Nanobody variants against a bacterial polymerase nucleotidyl transferase domain-containing protein

The target is a bacterial polymerase nucleotidyl transferase domain-containing protein: MNDNIINQEKITEVINRIVLGFNPDKIILFGSYATGKPTENSDLDFLIIKNSELTRPERAKELRKLLYGMKVPMDLLVYTPSEIEESINTKYSFVNEVFKTGKTVYERN

The starting nanobody, numbered sequentially along the chain, is: QLQLVESGGGLVQAGGSMRLSCAASRNILFNEMGWHRQAPGKQRELVAKILFVNIKYADSVKGRFTISRDNTKNTVYLQMNSLKVEDTAVYYCAALDQDEGLTYWGQGTQVTVSS

The predicted pose of the binder on its target:
Amino acid sequence: MNDNIINQEKITEVINRIVLGFNPDKIILFGSYATGKPTENSDLDFLIIKNSELTRPERAKELRKLLYGMKVPMDLLVYTPSEIEESINTKYSFVNEVFKTGKTVYERN
Amino acid sequence: QLQLVESGGGLVQAGGSMRLSCAASRNILFNEMGWHRQAPGKQRELVAKILFVNIKYADSVKGRFTISRDNTKNTVYLQMNSLKVEDTAVYYCAALDQDEGLTYWGQGTQVTVSS
Repeated sequence: MNDNIINQEKITEVINRIVLGFNPDKIILFGSYATGKPTENSDLDFLIIKNSELTRPERAKELRKLLYGMKVPMDLLVYTPSEIEESINTKYSFVNEVFKTGKTVYERN
Repeated sequence: QLQLVESGGGLVQAGGSMRLSCAASRNILFNEMGWHRQAPGKQRELVAKILFVNIKYADSVKGRFTISRDNTKNTVYLQMNSLKVEDTAVYYCAALDQDEGLTYWGQGTQVTVSS
């Protein structure tokens, strides 16, 4: 196995930290790790859904602080439920593609 | 094609413990894995399910049973403690494939709890 590809244990650790520390409504893994075709240059791509009064850049910054030190290349996108609803109604949107090709790895009961 | 093989069932006295294992034929990291059971004359019912930290138990087993997984071995476990006669059933491993919307089932393993 290629040592630069992020292994299952590390992926699980990242997801668990996000759930326990950020308390989101939903996490979708997308991109090459979700489709099963990662390369050594691939990031873990997460779409995280959580209601927030912060601007989108500030939400991502808060989450990156939580994950500091994990040394895992990640793309972290934090959307509110209303932003998801707006985007999912737009044909060919980024959000539609994430829902189509991504893997739900967490959803609050 | 995802294949699931259960093991670890058998006869146990009430109050005892038992651990079931479910070996998957390939990677299960993104599958919601679960255990179901079917007692004679009853419908199959959910016992426990797990996807990462998201775990759910049937009320009848909560506090007594523990589901866990070892993704490096493609294996899911059900630790059953404080077993009761009413836990007697065939226990089935299940895997949900999100892409297909299909549930894959094992052949089952018998658990018999005697008084």

All structures and binding effects here, however plausible, are computed predictions rather than measurements.

If glutamate is engineered in place of the binder's Phe30, the target is predicted to find it a looser partner. In the parent sequence, meaning the best design so far, this CDR1 ring rests against target Leu29, Lys103 and Val105, all on strands. The variant has no reliable pose. Glutamate could in principle pair with the lysine, but it gives up the ring and probably puts a charge beside hydrophobic side chains.

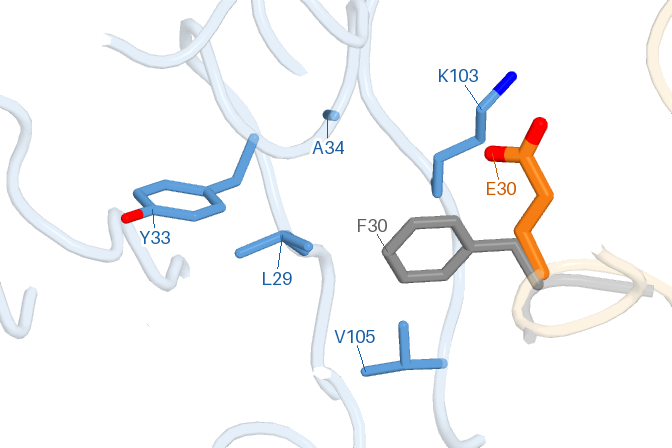
Glutamate in place of Phe30, with the old side chain gray, the new one orange, and target Leu29, Tyr33, Ala34, Lys103 and Val105 blue. In every panel, a dashed line is a polar contact in that particular model; the text goes by what most predictions agree on, which may be fewer bonds.

Carrying tyrosine in place of Phe30, the binder is impaired in predicted binding relative to the parent sequence. This replacement keeps the ring and adds only a hydroxyl, yet the complex cannot be modelled with confidence. Aromatic character alone seems insufficient: the patch around target Leu29 and Val105 may lack either the room or a hydrogen-bond partner for a polar tip.

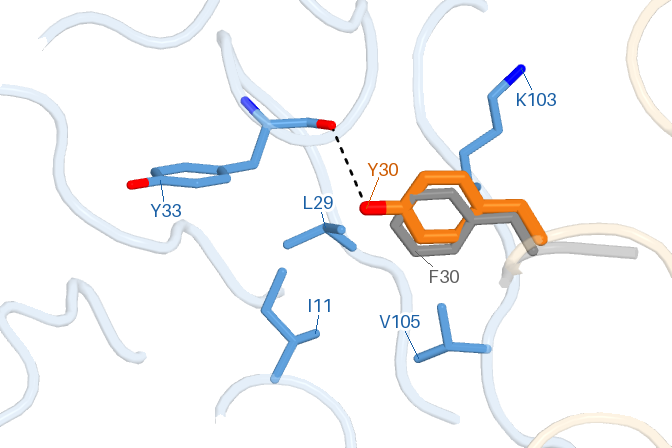
Tyrosine in place of Phe30, with target Ile11, Leu29, Tyr33, Lys103 and Val105.

The short version for tyrosine in place of Asp99: worse predicted binding. This CDR3 aspartate forms a salt bridge with target Lys103, the same lysine that binder Phe30 lies against. Where the tyrosine would sit is uncertain, but a neutral ring cannot preserve the charge pair, and that loss is the simplest explanation.

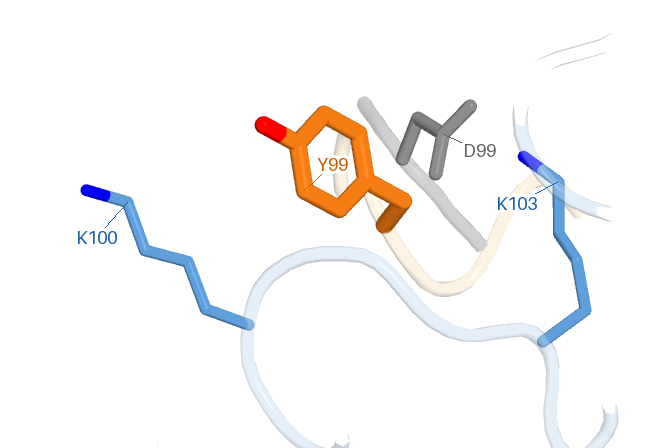
Tyrosine in place of Asp99, with target Lys100 and Lys103.

With glutamine in place of Asn27 and tyrosine in place of Asn54, the binder is expected to bind the target worse. In the parent sequence, Asn27 in CDR1 hydrogen-bonds to target Gln8. Asn54 in CDR2 leans on target Tyr106 and hydrogen-bonds to Asn109 and the backbone of Glu107. Either replacement could upset these distance-sensitive bonds, and with no dependable structure for the pair, neither can be singled out.

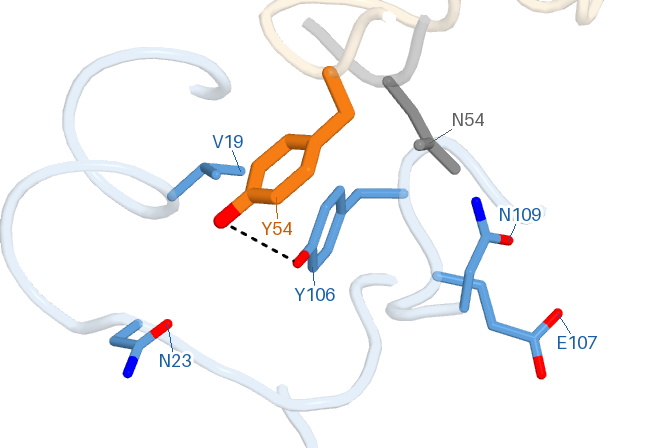
Tyrosine in place of Asn54, with target Val19, Asn23, Tyr106, Glu107 and Asn109.

The variant with tyrosine in place of Val53 and tryptophan in place of Asp99 is modelled as a compromised binder. Val53 in CDR2 normally touches Asn16 and Val19 on a target helix, while Asp99 supplies the salt bridge to target Lys103. Neither new ring can be placed reliably. Crowding at the helix and loss of the charge pair are both reasonable suspects.

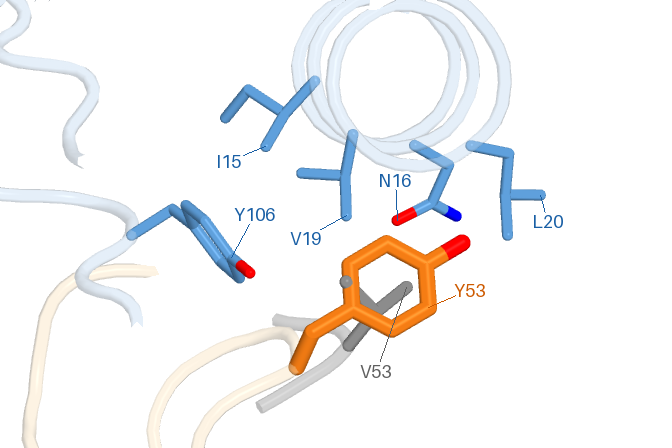
Tyrosine in place of Val53, with target Ile15, Asn16, Val19, Leu20 and Tyr106.

Put tyrosine in place of Phe52, and the target is expected to hold the binder more loosely. This CDR2 phenylalanine sits where the target's helix meets a strand, touching Thr12 and Ile15 on the former and Val105 on the latter. The variant yields no trustworthy pose. A longer side chain with a polar end probably suits this largely nonpolar junction poorly.

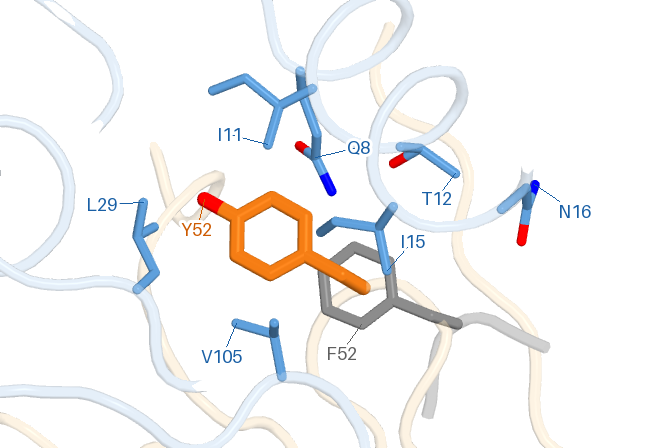
Tyrosine in place of Phe52, with target residues including Ile11, Thr12, Ile15 and Val105.

With aspartate in place of Gln98, the binder falls behind the parent sequence in computed binding. Gln98 in CDR3 hydrogen-bonds to the backbone of target Thr104. The new contacts are unresolved, but aspartate is shorter and its charged side chain cannot donate a hydrogen bond, so it may lack the reach or the chemistry to engage that strand.

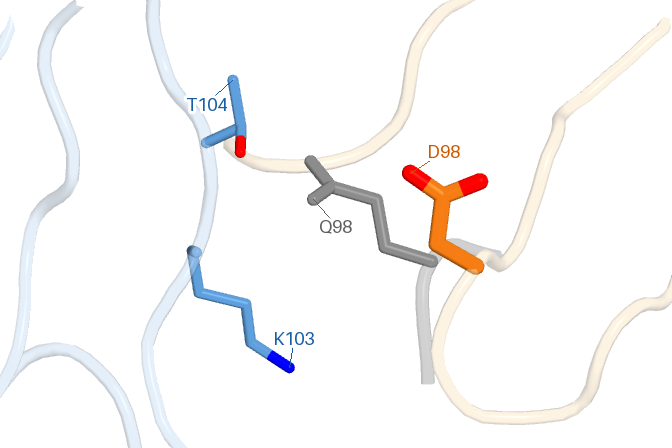
Aspartate in place of Gln98, with target Lys103 and Thr104.

For glycine in place of Phe52, the short answer is that weaker binding is predicted. Glycine removes the whole side chain that meets target Thr12, Ile15 and Val105, and no convincing bound arrangement emerges. It presumably leaves that surface uncovered, and it may also make CDR2 more flexible and costlier to order on binding.

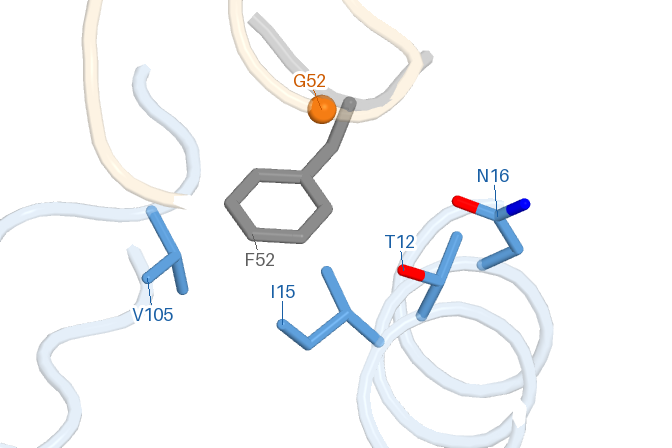
Glycine in place of Phe52, with target Thr12, Ile15, Asn16 and Val105.

Once serine stands in place of Phe52, the binder is predicted to bind less well, again without a settled pose. Serine is small and polar, with little to offer target Ile15 and Val105 in exchange for the lost ring. Taken with tyrosine and glycine, it suggests that this position needs a substantial, wholly nonpolar side chain.

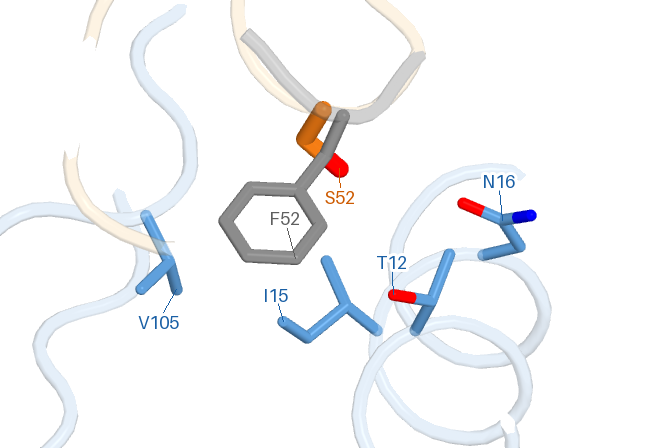
Serine in place of Phe52, with target Thr12, Ile15, Asn16 and Val105.

The variant with phenylalanine in place of the binder's Leu29 behaves as an improved binder in the predictions. Leucine at this CDR1 position touches only target Gln8. Phenylalanine keeps that contact and also reaches Ile11, about a turn along the same helix, and this added hydrophobic packing probably accounts for the gain. Phe29 becomes part of the parent sequence.

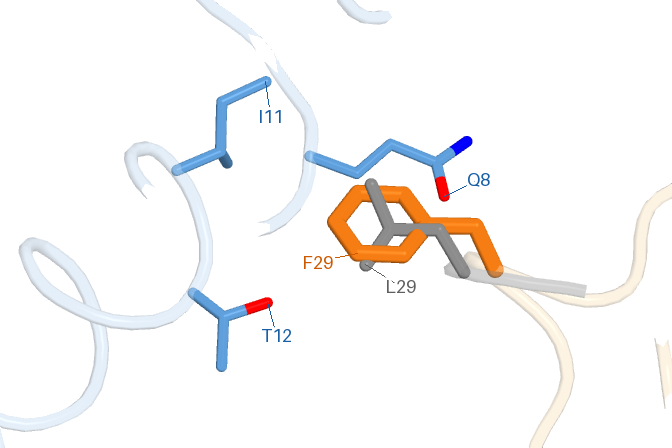
Phenylalanine in place of binder Leu29, with target Gln8, Ile11 and Thr12.

If aspartate is engineered in place of Gln98 in this new parent sequence, the target is predicted to find it a far looser partner. Here the glutamine lies against target Thr104 as well as bonding to its backbone, whereas the aspartate variant cannot be positioned with any certainty. The replacement fares badly with either leucine or phenylalanine at binder position 29, which supports a need for glutamine's length or its amide.

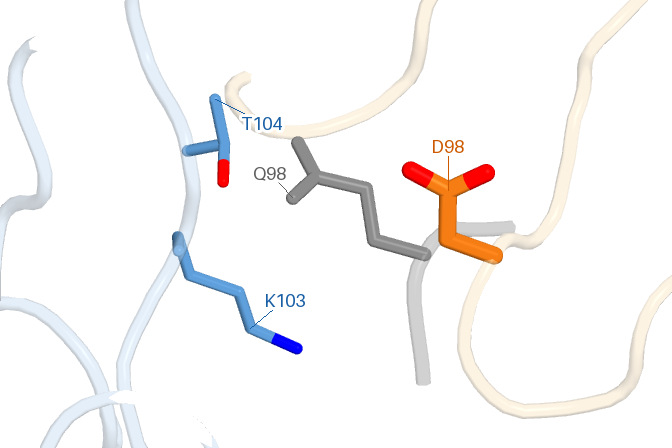
Aspartate in place of Gln98, shown beside target Lys103 and Thr104.

Carrying glutamine in place of Asn54, the binder is about level with the parent sequence in predicted binding. The longer amide still rests on target Tyr106 and bonds to the Glu107 backbone, but the hydrogen bond to Asn109 disappears. That bond, to the last residue of the target chain, may therefore be worth little. The parent sequence keeps Asn54.

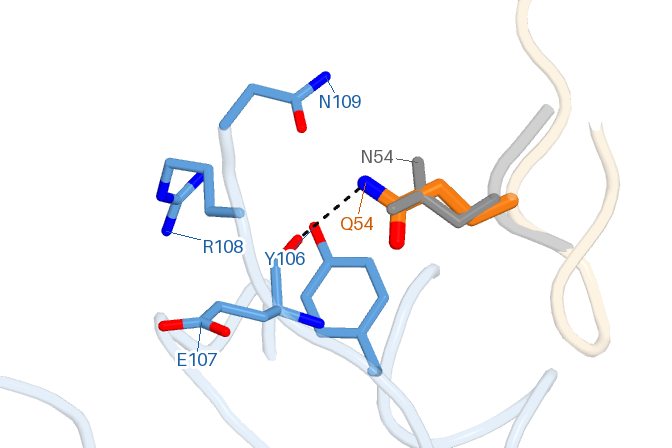
Glutamine in place of Asn54, with target Tyr106, Glu107, Arg108 and Asn109.

The short version for valine in place of Leu51: much worse computed binding. Leu51 in CDR2 presses against target Val105, as do the binder's Phe30 and Phe52. The variant gives no reliable complex to inspect. Valine is also hydrophobic, but it is shorter and branches closer to the backbone, so it may fail to reach the target or may alter the shape of the loop.

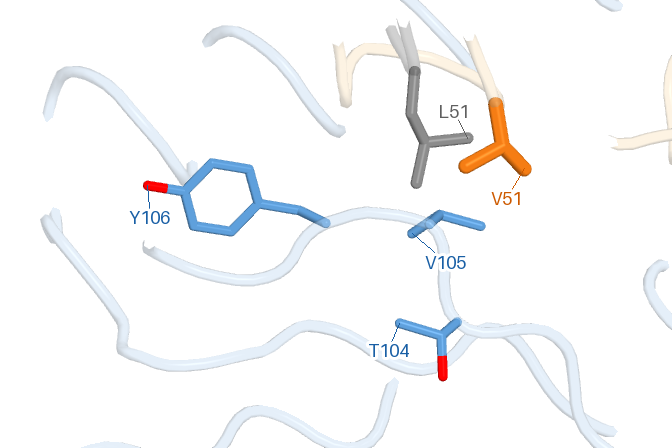
Valine in place of Leu51, with target Thr104, Val105 and Tyr106.

With tyrosine in place of Val53 as the only replacement, the binder is predicted to bind worse. Valine fits against target Asn16 and Val19, while the tyrosine variant's placement is uncertain. Earlier this replacement comes paired with tryptophan at position 99; here it is unfavorable even with Asp99 present. A large ring may simply be too bulky this close to the helix.

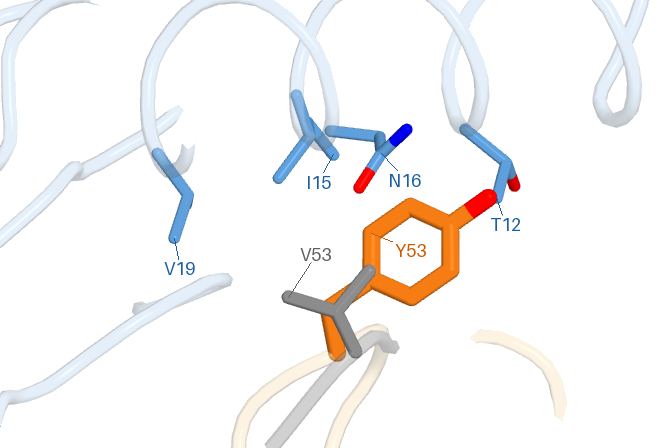
Tyrosine in place of Val53, with target Thr12, Ile15, Asn16 and Val19.

The variant with isoleucine in place of Phe52 is modelled as a greatly improved binder. Isoleucine touches the same target residues as the ring: Thr12, Ile15 and Val105. Elsewhere, binder Gln98 gains contact with target Lys103, and binder Val53 loses contact with target Val19. These shifts do not readily explain so large a gain, though a compact, branched side chain may seat better between helix and strand. Ile52 is carried forward.

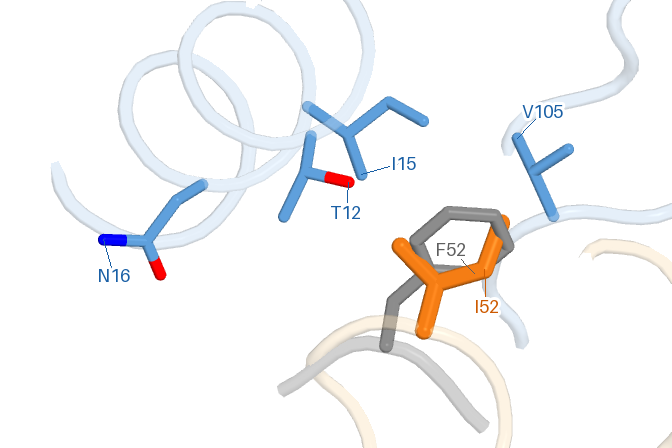
Isoleucine in place of Phe52, with target Thr12, Ile15, Asn16 and Val105.

Put tyrosine in place of Leu96 and aspartate in place of Glu100, and the target is expected to find the binder a tighter partner. Neither CDR3 position makes a consistent contact with the target before or after, so the contacts do not explain the result. An effect on loop shape is possible, but neither replacement can be credited alone. Both enter the parent sequence.

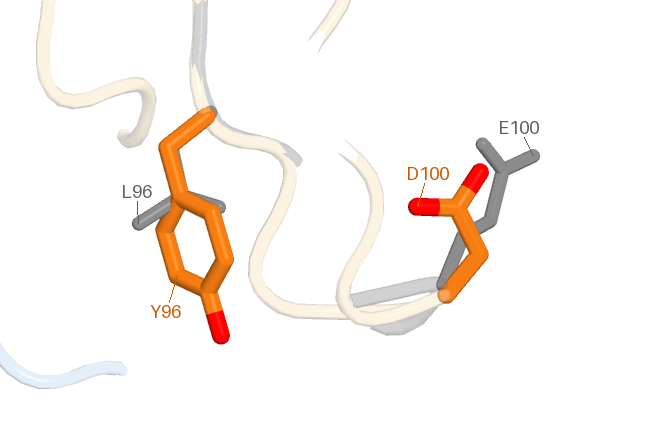
Tyrosine in place of Leu96 and aspartate in place of Glu100, with no target residue near enough to be drawn.

Carrying leucine in place of Phe29, the binder is greatly impaired in predicted binding relative to the parent sequence. Returning to the starting residue preserves the contact with target Gln8 but gives up Ile11. This mirrors the earlier comparison at this position and suggests that reaching Ile11 still matters after the changes in CDR2 and CDR3. Phe29 stays.

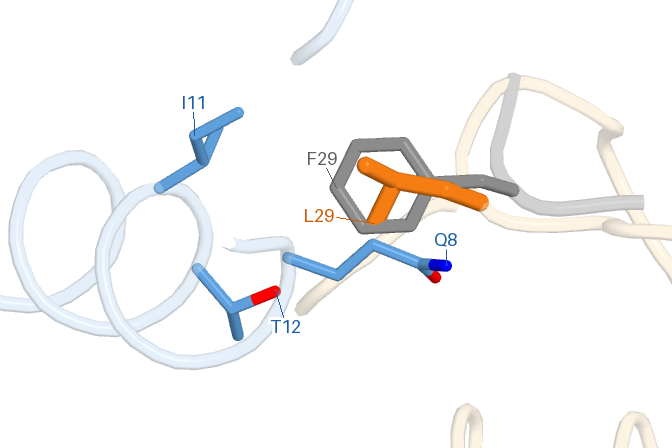
Leucine in place of Phe29, with target Gln8, Ile11 and Thr12.

In brief, leucine in place of Ile52 means worse predicted binding. Leucine still touches target Val105 but loses Thr12 and Ile15 on the helix. The two side chains are isomers, so the difference points to shape: branching at the beta carbon appears to let isoleucine meet helix and strand together. The parent sequence retains Ile52.

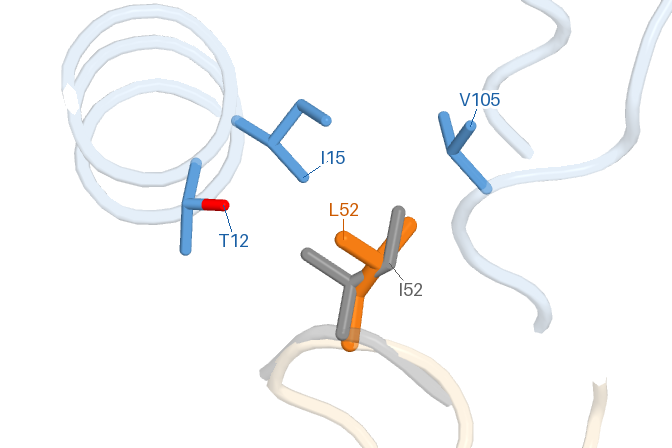
Leucine in place of Ile52, with target Thr12, Ile15 and Val105.

The best design overall differs from the start by carrying Phe29, Ile52, Tyr96 and Asp100. It is predicted to bind far better than the starting nanobody, and its interface is modelled with confidence.

Its sequence is: QLQLVESGGGLVQAGGSMRLSCAASRNIFFNEMGWHRQAPGKQRELVAKILIVNIKYADSVKGRFTISRDNTKNTVYLQMNSLKVEDTAVYYCAAYDQDDGLTYWGQGTQVTVSS

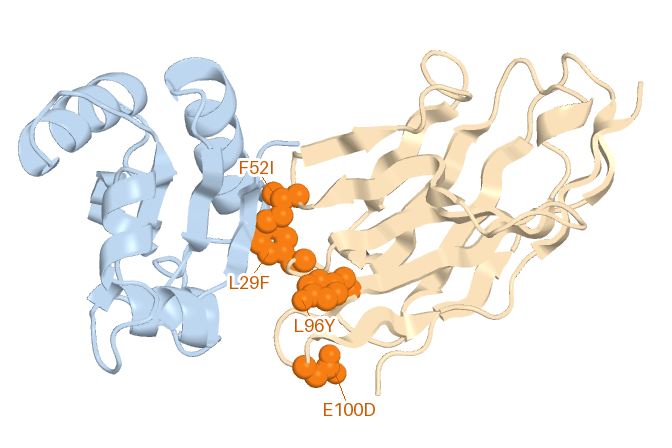
The whole final complex, with the target pale blue, the binder pale orange, and side chains that differ from the start as orange spheres.

For this target, the predictions favor a binder that lays well-fitted nonpolar side chains across the helix bearing Ile11 and Ile15 and the strand bearing Val105. On the binder, that means phenylalanine at 29 to reach target Ile11, phenylalanine at 30 and leucine at 51 to cover target Val105, and isoleucine at 52 to span helix and strand. At 53, compact valine is preferred to tyrosine beside target Asn16.

Around that core, the predictions favor specific polar partners: binder Gln98 bonding to the target's Thr104 backbone, binder Asp99 pairing with target Lys103, and either asparagine or glutamine at 54 for the target's Glu107 backbone. Binder Asn27 keeps its hydrogen bond to target Gln8, though its value is never tested alone. Tyr96 and Asp100 are favored as a pair despite making no steady contact.

The replacements to avoid, by these predictions, are polar or charged groups at 30, a hydroxyl or a very small side chain at 52, aspartate at 98, and an aromatic ring in place of the acid at 99. Conservative swaps need care too: leucine at 29, valine at 51, and leucine or phenylalanine at 52 are all hydrophobic, yet each is computed to bind worse than the favored residue.